Target, the transcription elongation factor GreA from Bacillus licheniformis: MAQEKVFPMTETGKKKLEEELEYLKTVKRKEVVERIKVARSFGDLSENSEYDSAKEEQAFVEGRITTLDNMIRNAKIIEDDGANSDIVSLGKTVTFTELPDGEEESYTIVGSAEADPFEGKISNDSPIAKSLLGKQVGDEVTVQTPGGEMLVKIVKIS

Starting design, a 90-residue minibinder: PSREEKIRRGRRRFIFQLAIFNPDQFLGLAQKIREALKDVLTEEQKEELKDLIEETIGYHGKEGPEKLYESPAFKELIKFVERIIEEAAQ

The predicted pose of the binder on its target:
Amino acid sequence: MAQEKVFPMTETGKKKLEEELEYLKTVKRKEVVERIKVARSFGDLSENSEYDSAKEEQAFVEGRITTLDNMIRNAKIIEDDGANSDIVSLGKTVTFTELPDGEEESYTIVGSAEADPFEGKISNDSPIAKSLLGKQVGDEVTVQTPGGEMLVKIVKIS
Amino acid sequence: PSREEKIRRGRRRFIFQLAIFNPDQFLGLAQKIREALKDVLTEEQKEELKDLIEETIGYHGKEGPEKLYESPAFKELIKFVERIIEEAAQ
């Protein structure tokens, strides 16, 4: 029998999911409905790419709402484990190099709600974070992605 | 740098983006792809990219984010980006 999935996150991460859910339900859902209404007013729907695009966004918004609701209902709040500084864990900044000749990169591993890859914060469920969690400085880690593998070496955990 | 090195660098950058974005951040990944390719795509290729992103969004909304990597449209999006990387290298 399949179990409901548990979603580990920080308290701050859960708050961000709750804020996104609220935004989607109270703002974005309505905006997409209006976008569809405007697109339909432009005439021939068989060639209305804006209508098609708006319908696709609607599906995405509704799917995201369902996903967030599930994550929030099944959230498990965890605290940052600062006691083990030599192990990659939630809340740590990991510095690594892509082998054989990549430059150093640094990312902070956070919960999904706190994630913002543009700001150097990666989700603990991202392909690279899943591969790095539990590893130590000096480890060479293969990261599996849908586009291929990358091999990294952990240089520093802070 | 050689043509092979340009392709290798482009593919490594793309794989890196795939590594740092999780499935429910697909819109952010799509934004990075659009930005990375904006100066190398023809108008026809921009439309093709738009279509692939929209098809992937539809699959994601219907099947959920955990199924993104199984999406035929997402797999075609990956192939599209790989093709553009090769073309941009000559």

The binder's first helix lay across GreA's strands and loops, with binder Phe16 against target Phe96, Glu105, Tyr107 and Met150, and binder Arg12 beside the acidic target Glu98 and Asp101. Other binder segments met target Phe118, Pro146 and the helix carrying Phe60. All structures and shifts in binding described here were computed, and none was checked by experiment.

Each round mutated the baseline, the best design so far, beginning with the starting design. Residues below belong to the binder unless assigned to the target.

## Round 1

Asp24→Gly, Gly58→Glu and Gly61→Asn were predicted to be harmful together. Asn61 gained a hydrogen bond to the backbone of target Ala59, and Glu58 found no steady partner. Gly24 gave up a salt bridge with target Arg64, a loss that may have outweighed the gain. The baseline stayed.

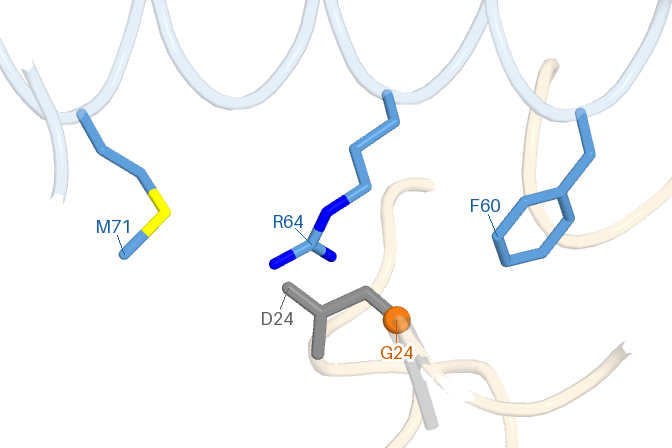
Asp24→Gly near target Phe60, Arg64 and Met71, with the old side chain gray, the new residue orange and the target's residues blue. Dashes in these pictures mark polar contacts in a single prediction; the description keeps to bonds found in a majority of the models.

## Round 2

With Leu18→Phe, Ala19→Gln, Asn22→Tyr and Lys32→Tyr, predicted affinity decreased sharply. Ala19 had made a backbone hydrogen bond with target Ile128, and larger side chains around it may have crowded that close approach. The variant could not be placed reliably on GreA, so the cause remained uncertain.

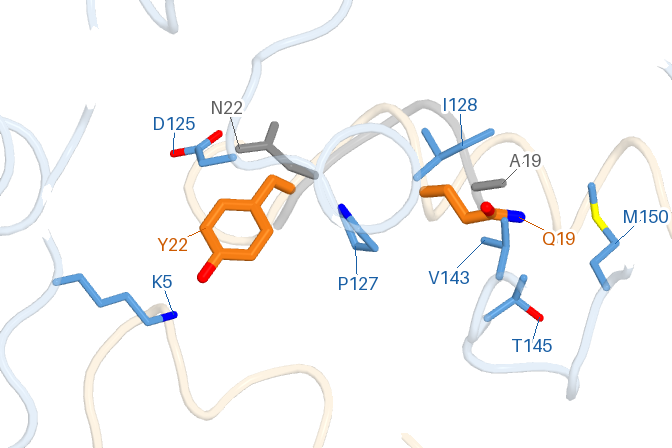
Ala19→Gln and Asn22→Tyr near target Asp125, Pro127 and Ile128.

## Round 3

Arg12→His, Phe16→Trp, Gly28→Phe and Glu54→Lys were computed to be strongly unfavorable. Trp16 kept the old packing and added a hydrogen bond to target Tyr107, while Phe28 reached target Phe118. His12 hydrogen-bonded to target Glu98, but arginine's salt bridges to target Glu98 and Asp101 were gone, a plausible cost of a shorter, mostly neutral side chain.

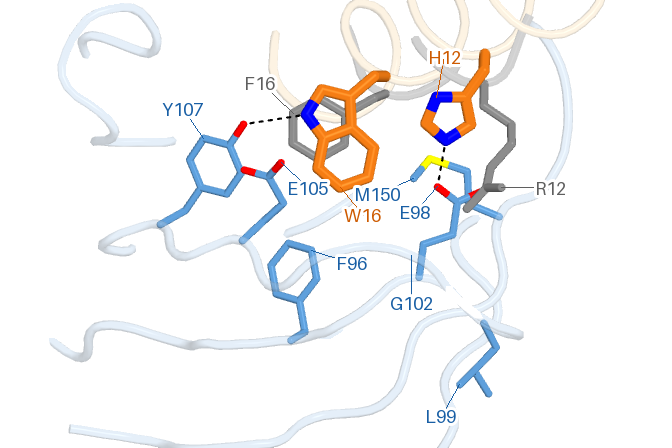
Phe16→Trp and Arg12→His with target Phe96, Glu98, Tyr107 and Met150.

## Round 4

Predicted affinity decreased greatly with Ile15→Pro, Phe16→Leu, Leu27→Arg and Lys32→Leu. Pro15 lost isoleucine's packing against target Gly147, Gly148 and Met150, and may have distorted the helix. Leu16 no longer reached target Tyr107. A new salt bridge from Arg27 to target Glu56 evidently did not compensate.

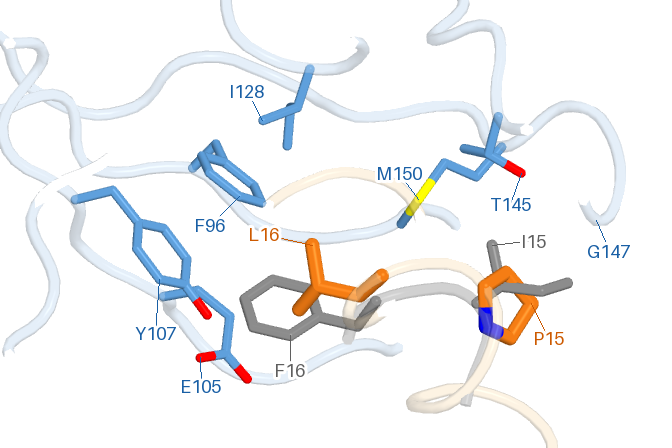
Phe16→Leu and Ile15→Pro with target Phe96, Tyr107, Gly147 and Met150.

## Round 5

Arg8→Lys, Leu27→Met and Glu54→His were predicted to be harmless, though no improvement, and were not kept. Lys8 lost the salt bridge to target Asp101, suggesting that this pairing was dispensable. Met27 still lay against target Phe60 and also reached target Glu56, which position 54 only grazed in either form.

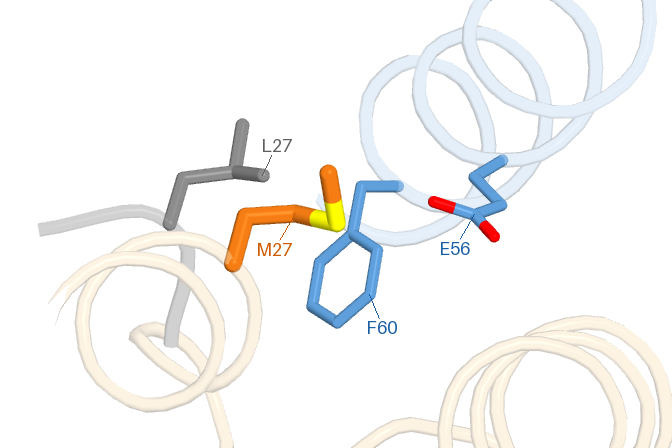
Leu27→Met beside target Glu56 and Phe60.

## Round 6

The combination of Arg12→Lys, Asp24→Glu, Glu54→Ser and Ile78→Val was computed to be unfavorable. Glu24 preserved the salt bridge to target Arg64, but Lys12 bridged only to target Asp101, and the smaller Val78 drew back from target Pro146 and Gly147. Even conservative mutations seemed to cost useful reach.

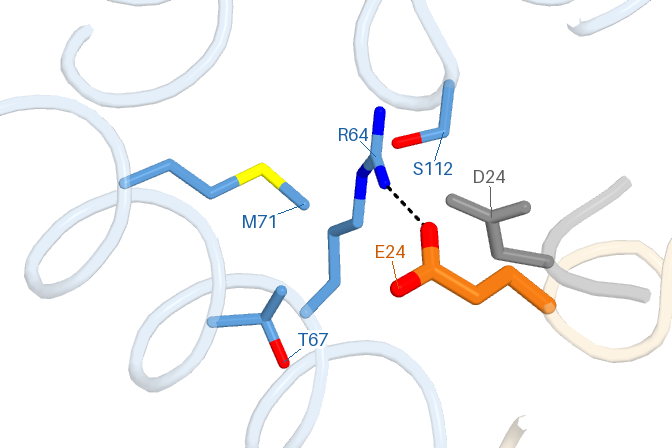
Asp24→Glu near target Arg64, Thr67 and Met71.

## Round 7

Phe16→Leu, Leu18→Ile, Lys32→Leu and Glu54→Ser decreased predicted affinity. Ile18 and Leu32 retained the old partners, and Ser54 hydrogen-bonded to target Glu56. As in round 4, Leu16 fell short of target Tyr107, hinting that an aromatic ring filled this patch better.

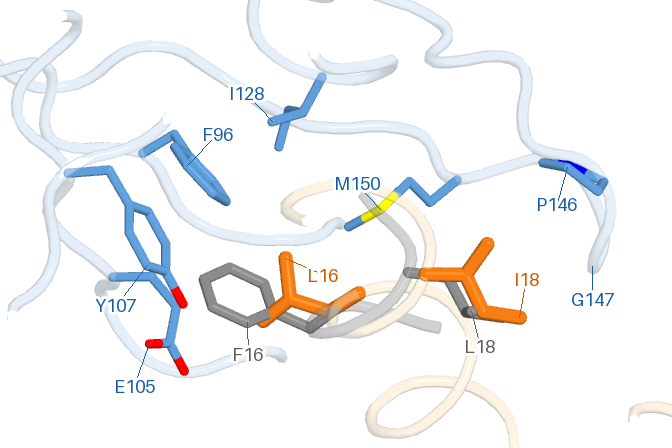
Phe16→Leu and Leu18→Ile with target Phe96, Tyr107 and Pro146.

## Round 8

Phe16→Leu, Leu18→Tyr, Phe21→Gln and Asp24→Glu were predicted to be very harmful. No dependable bound arrangement emerged. In the baseline, Leu18 had covered target Pro146 and Phe21 had covered target Pro117 and Phe118, so disturbing several hydrophobic contacts at once was a possible cause.

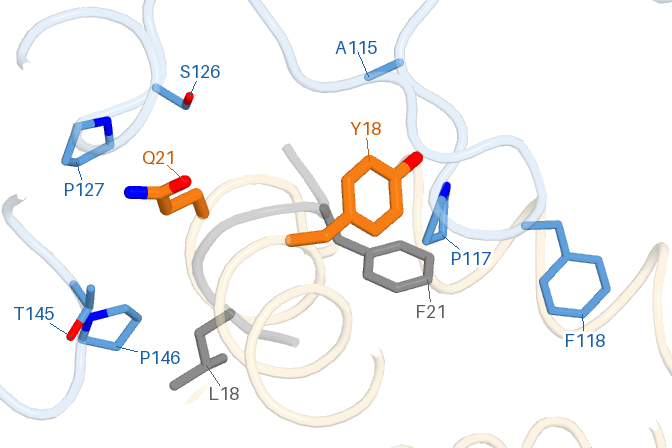
Leu18→Tyr and Phe21→Gln near target Pro117, Phe118 and Pro146.

## Round 9

Arg12→Tyr, Ala19→Ile, Gln31→Leu and Lys50→Asn brought a large decrease in predicted affinity. The binder's placement was too uncertain to read new contacts. Gln31 and Lys50 had made little or no contact, so suspicion fell on the lost charge at 12 and the added bulk at 19.

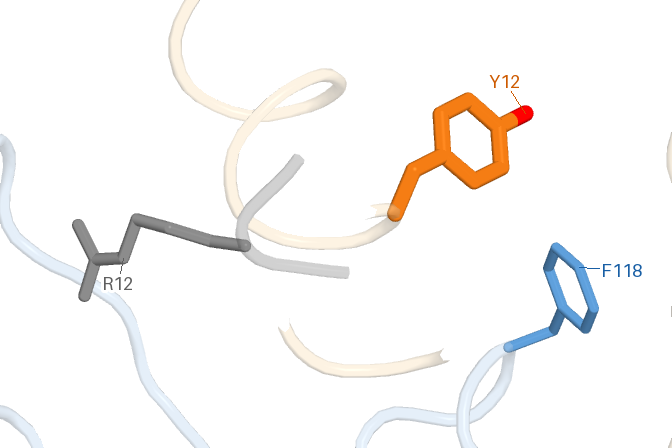
Arg12→Tyr, with the old binder laid onto the new pose and target Phe118 drawn.

## Round 10

Lys32→Trp, Glu47→Arg, Lys50→Glu and Glu82→Phe were computed to be favorable, and all entered the baseline. Trp32 offered target Phe118 a broad aromatic face in place of a flexible, charged chain. Phe82 settled against target Gly147, which glutamate had only brushed; glycine leaves its backbone accessible to a flat ring. Positions 47 and 50 had no steady target contact before or after, making the rings the likelier contributors.

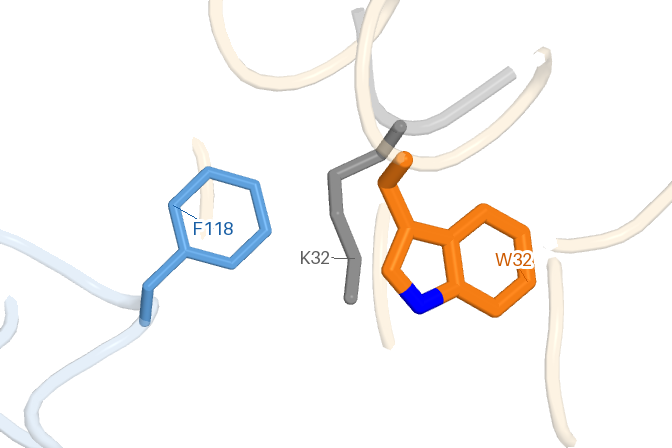
Lys32→Trp beside target Phe118.

## Round 11

Arg12→Lys, Leu18→Tyr and Trp32→Glu were predicted to be severely harmful. The modelled complex was unreliable, leaving only the old contacts as a guide. The set altered the partner of the target's acidic patch, enlarged the side chain on target Pro146 and replaced the ring on target Phe118 with a charge. The round 10 baseline stood.

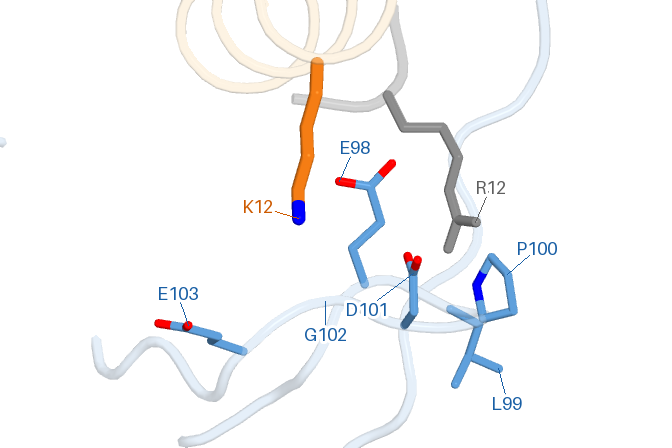
Arg12→Lys near target Glu98, Asp101 and Glu103.

## Round 12

Trp32→Leu alone decreased predicted affinity. Leucine still touched target Phe118, but elsewhere Phe16 lost contact with target Glu105 and Ile20 with target Tyr107. This single mutation showed a computed preference for tryptophan over leucine, perhaps because its larger surface seated the binder better. Trp32 stayed.

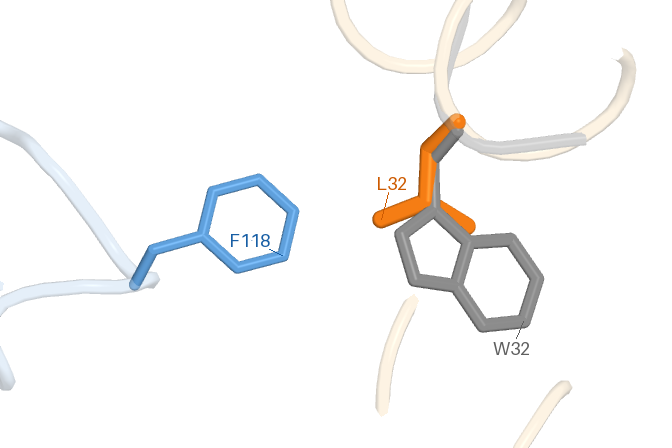
Trp32→Leu beside target Phe118, with the old binder laid onto the new pose.

## Round 13

Leu27→Val left predicted affinity about unchanged and was not adopted. The shorter side chain lost its contact with target Phe60, while Asp24 gained a salt bridge to target Lys5. Either the packing at 27 mattered little or the new pairing offset its loss.

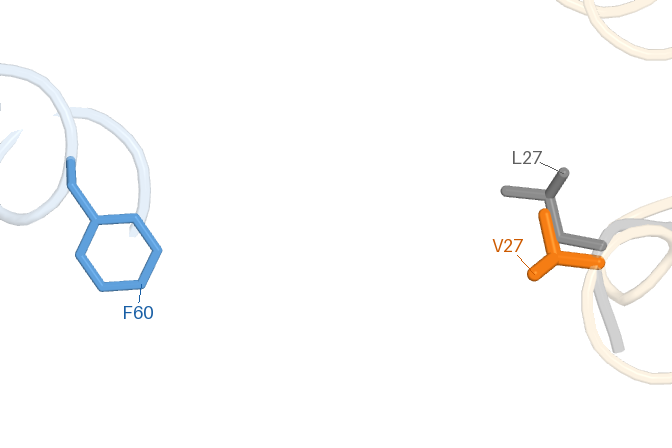
Leu27→Val near target Phe60.

## Round 14

Arg12→Tyr, Ile15→Met and Ala19→Gly were computed to be highly unfavorable. Met15 kept the old packing and Gly19 the backbone hydrogen bond, although glycine tends to destabilize a helix. Tyr12 rested on target Glu98 without arginine's salt bridges, and Phe16 slipped off target Glu105 and Tyr107. Lost charge and a looser helix could both have contributed.

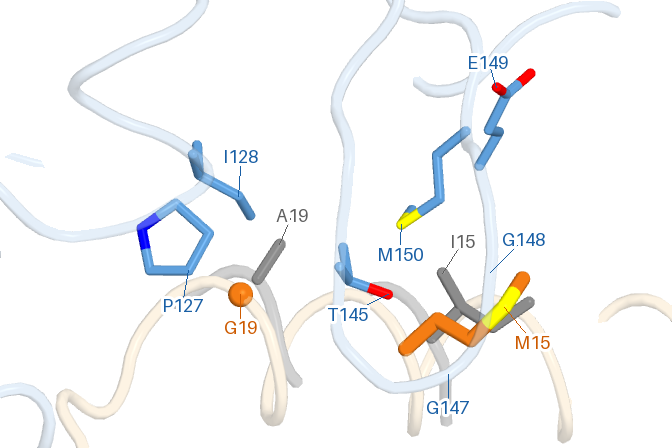
Ile15→Met and Ala19→Gly with target Ile128, Gly147, Gly148 and Met150.

## Round 15

Predicted affinity decreased with Leu18→Ile, Asn22→Pro and Phe82→Met. Ile18 stayed on target Pro146, and Pro22 traded a hydrogen bond to target Asp125 for packing. Met82 scarcely reached target Gly147. The missing ring or a stiffened loop might have been responsible, but their effects were not separated.

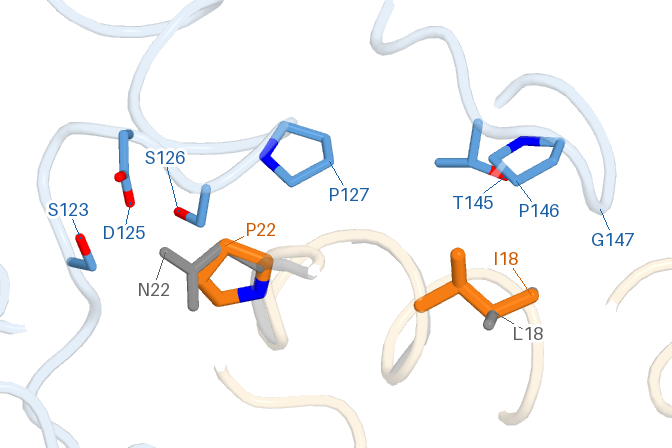
Asn22→Pro and Leu18→Ile with target Asp125, Ser126, Thr145 and Pro146.

## Round 16

Asn22→Gly was predicted to be helpful and joined the baseline. Asparagine had hydrogen-bonded to target Asp125 and lain against target Ser126, whereas glycine only skimmed target Ser126 and Pro127. The contacts did not explain the gain. Glycine's backbone freedom may have eased the turn after the first helix.

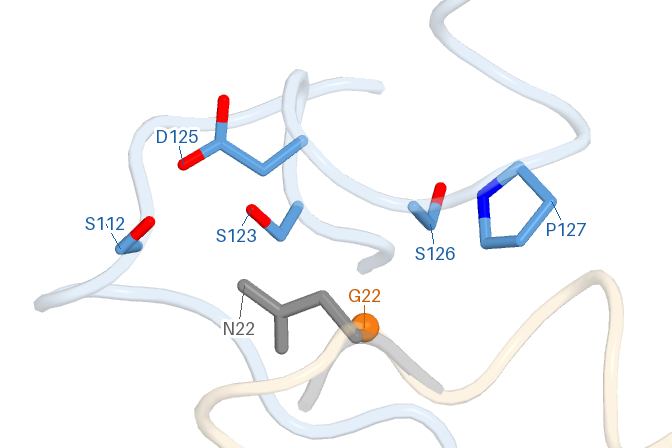
Asn22→Gly near target Asp125, Ser126 and Pro127.

## Round 17

With Arg12→His, Ala19→Ile and Gly61→Leu, predicted affinity decreased steeply. Ile19 kept the backbone hydrogen bond and added packing against target Ile128, Val143, Thr145 and Met150, and Leu61 met target Gly63. However, His12 lacked the salt bridges and Leu18 shifted off target Pro146. The extra bulk may have displaced the helix even as it made new contacts. The set was dropped.

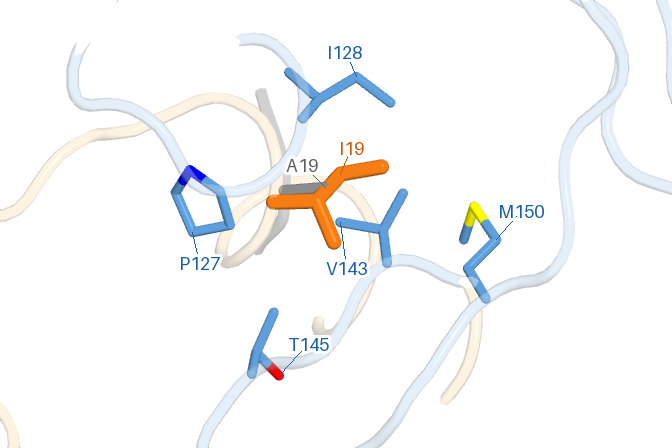
Ala19→Ile among target Ile128, Val143, Thr145 and Met150.

## Round 18

Glu54→Ser was computed to be neutral, and the baseline stayed. Serine removed a negative charge near target Glu56 and made only glancing contact with target Ser53 and Glu56. The repulsion it relieved was probably weak.

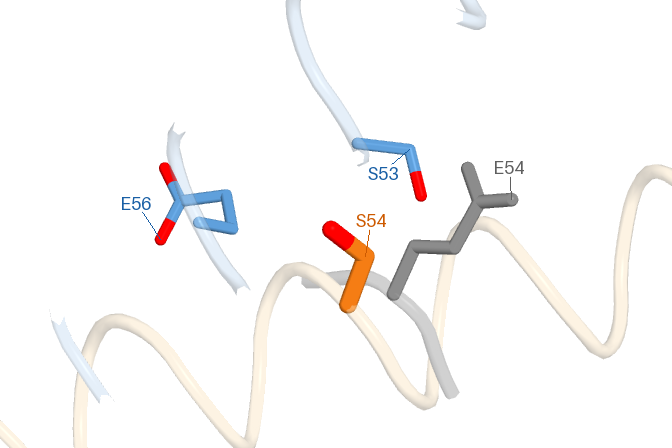
Glu54→Ser near target Ser53 and Glu56.

## Round 19

Asp24→Gly, Glu54→Ser and Gly61→Asn slightly increased predicted affinity and were kept. They removed negative charges near target Asp125 and Glu56, and Asn61 came to rest on target Phe60. Gly24 and Asn61 had been part of an unfavorable set in round 1, when Asp24 paired with target Arg64. Here Asp24 sat near a like charge, so it may have been cheaper to lose, though the accompanying mutation also differed.

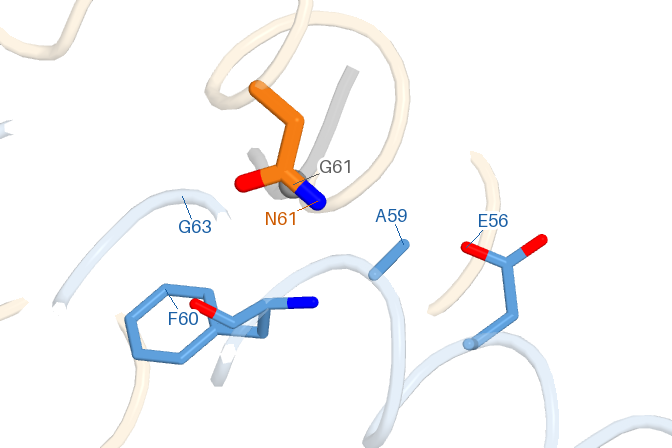
Gly61→Asn near target Ala59, Phe60 and Gly63.

## Final design

The best design overall came from round 19: PSREEKIRRGRRRFIFQLAIFGPGQFLGLAQWIREALKDVLTEEQKRELEDLISETIGYHNKEGPEKLYESPAFKELIKFVFRIIEEAAQ

It carried Asn22→Gly, Asp24→Gly, Lys32→Trp, Glu47→Arg, Lys50→Glu, Glu54→Ser, Gly61→Asn and Glu82→Phe. Its predicted affinity was far higher than the starting design's, and its interface was modelled with confidence.

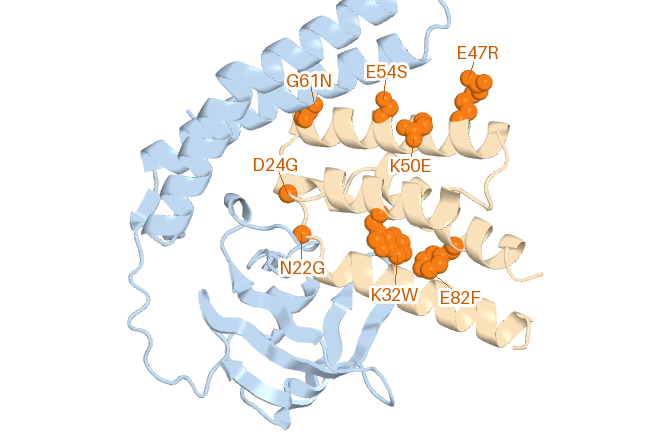
The final complex, with GreA pale blue, the binder pale orange and side chains that differ from the start as orange spheres.

## What GreA wanted from a binder

The predictions favored an interface centered on the first helix and its following loop. Arginine at 12 paired with target Glu98 and Asp101, and phenylalanine at 16 spanned target Phe96, Tyr107 and Met150. Hydrophobic Ile15, Leu18, Ile20 and Phe21 surrounded a small, helix-friendly Ala19, whose backbone bonded to target Ile128. Every set that altered 12, 15, 16, 18, 19 or 21 fared worse, although none of these was mutated alone, and Ile20 was never varied.

Single mutations supported tryptophan over leucine at 32, against target Phe118, and glycine over asparagine at 22. Phenylalanine at 82, against target Gly147, and the removal of an acid near target Asp125 had support only in combination. Positions 8, 27 and 54 tolerated some change.

The predictions argued against replacing Arg12, even with lysine, putting proline or glycine into the contact stretch of the first helix, enlarging 18 or 19, and giving up the aromatic contacts. New contacts elsewhere did not rescue the variants that disturbed this core.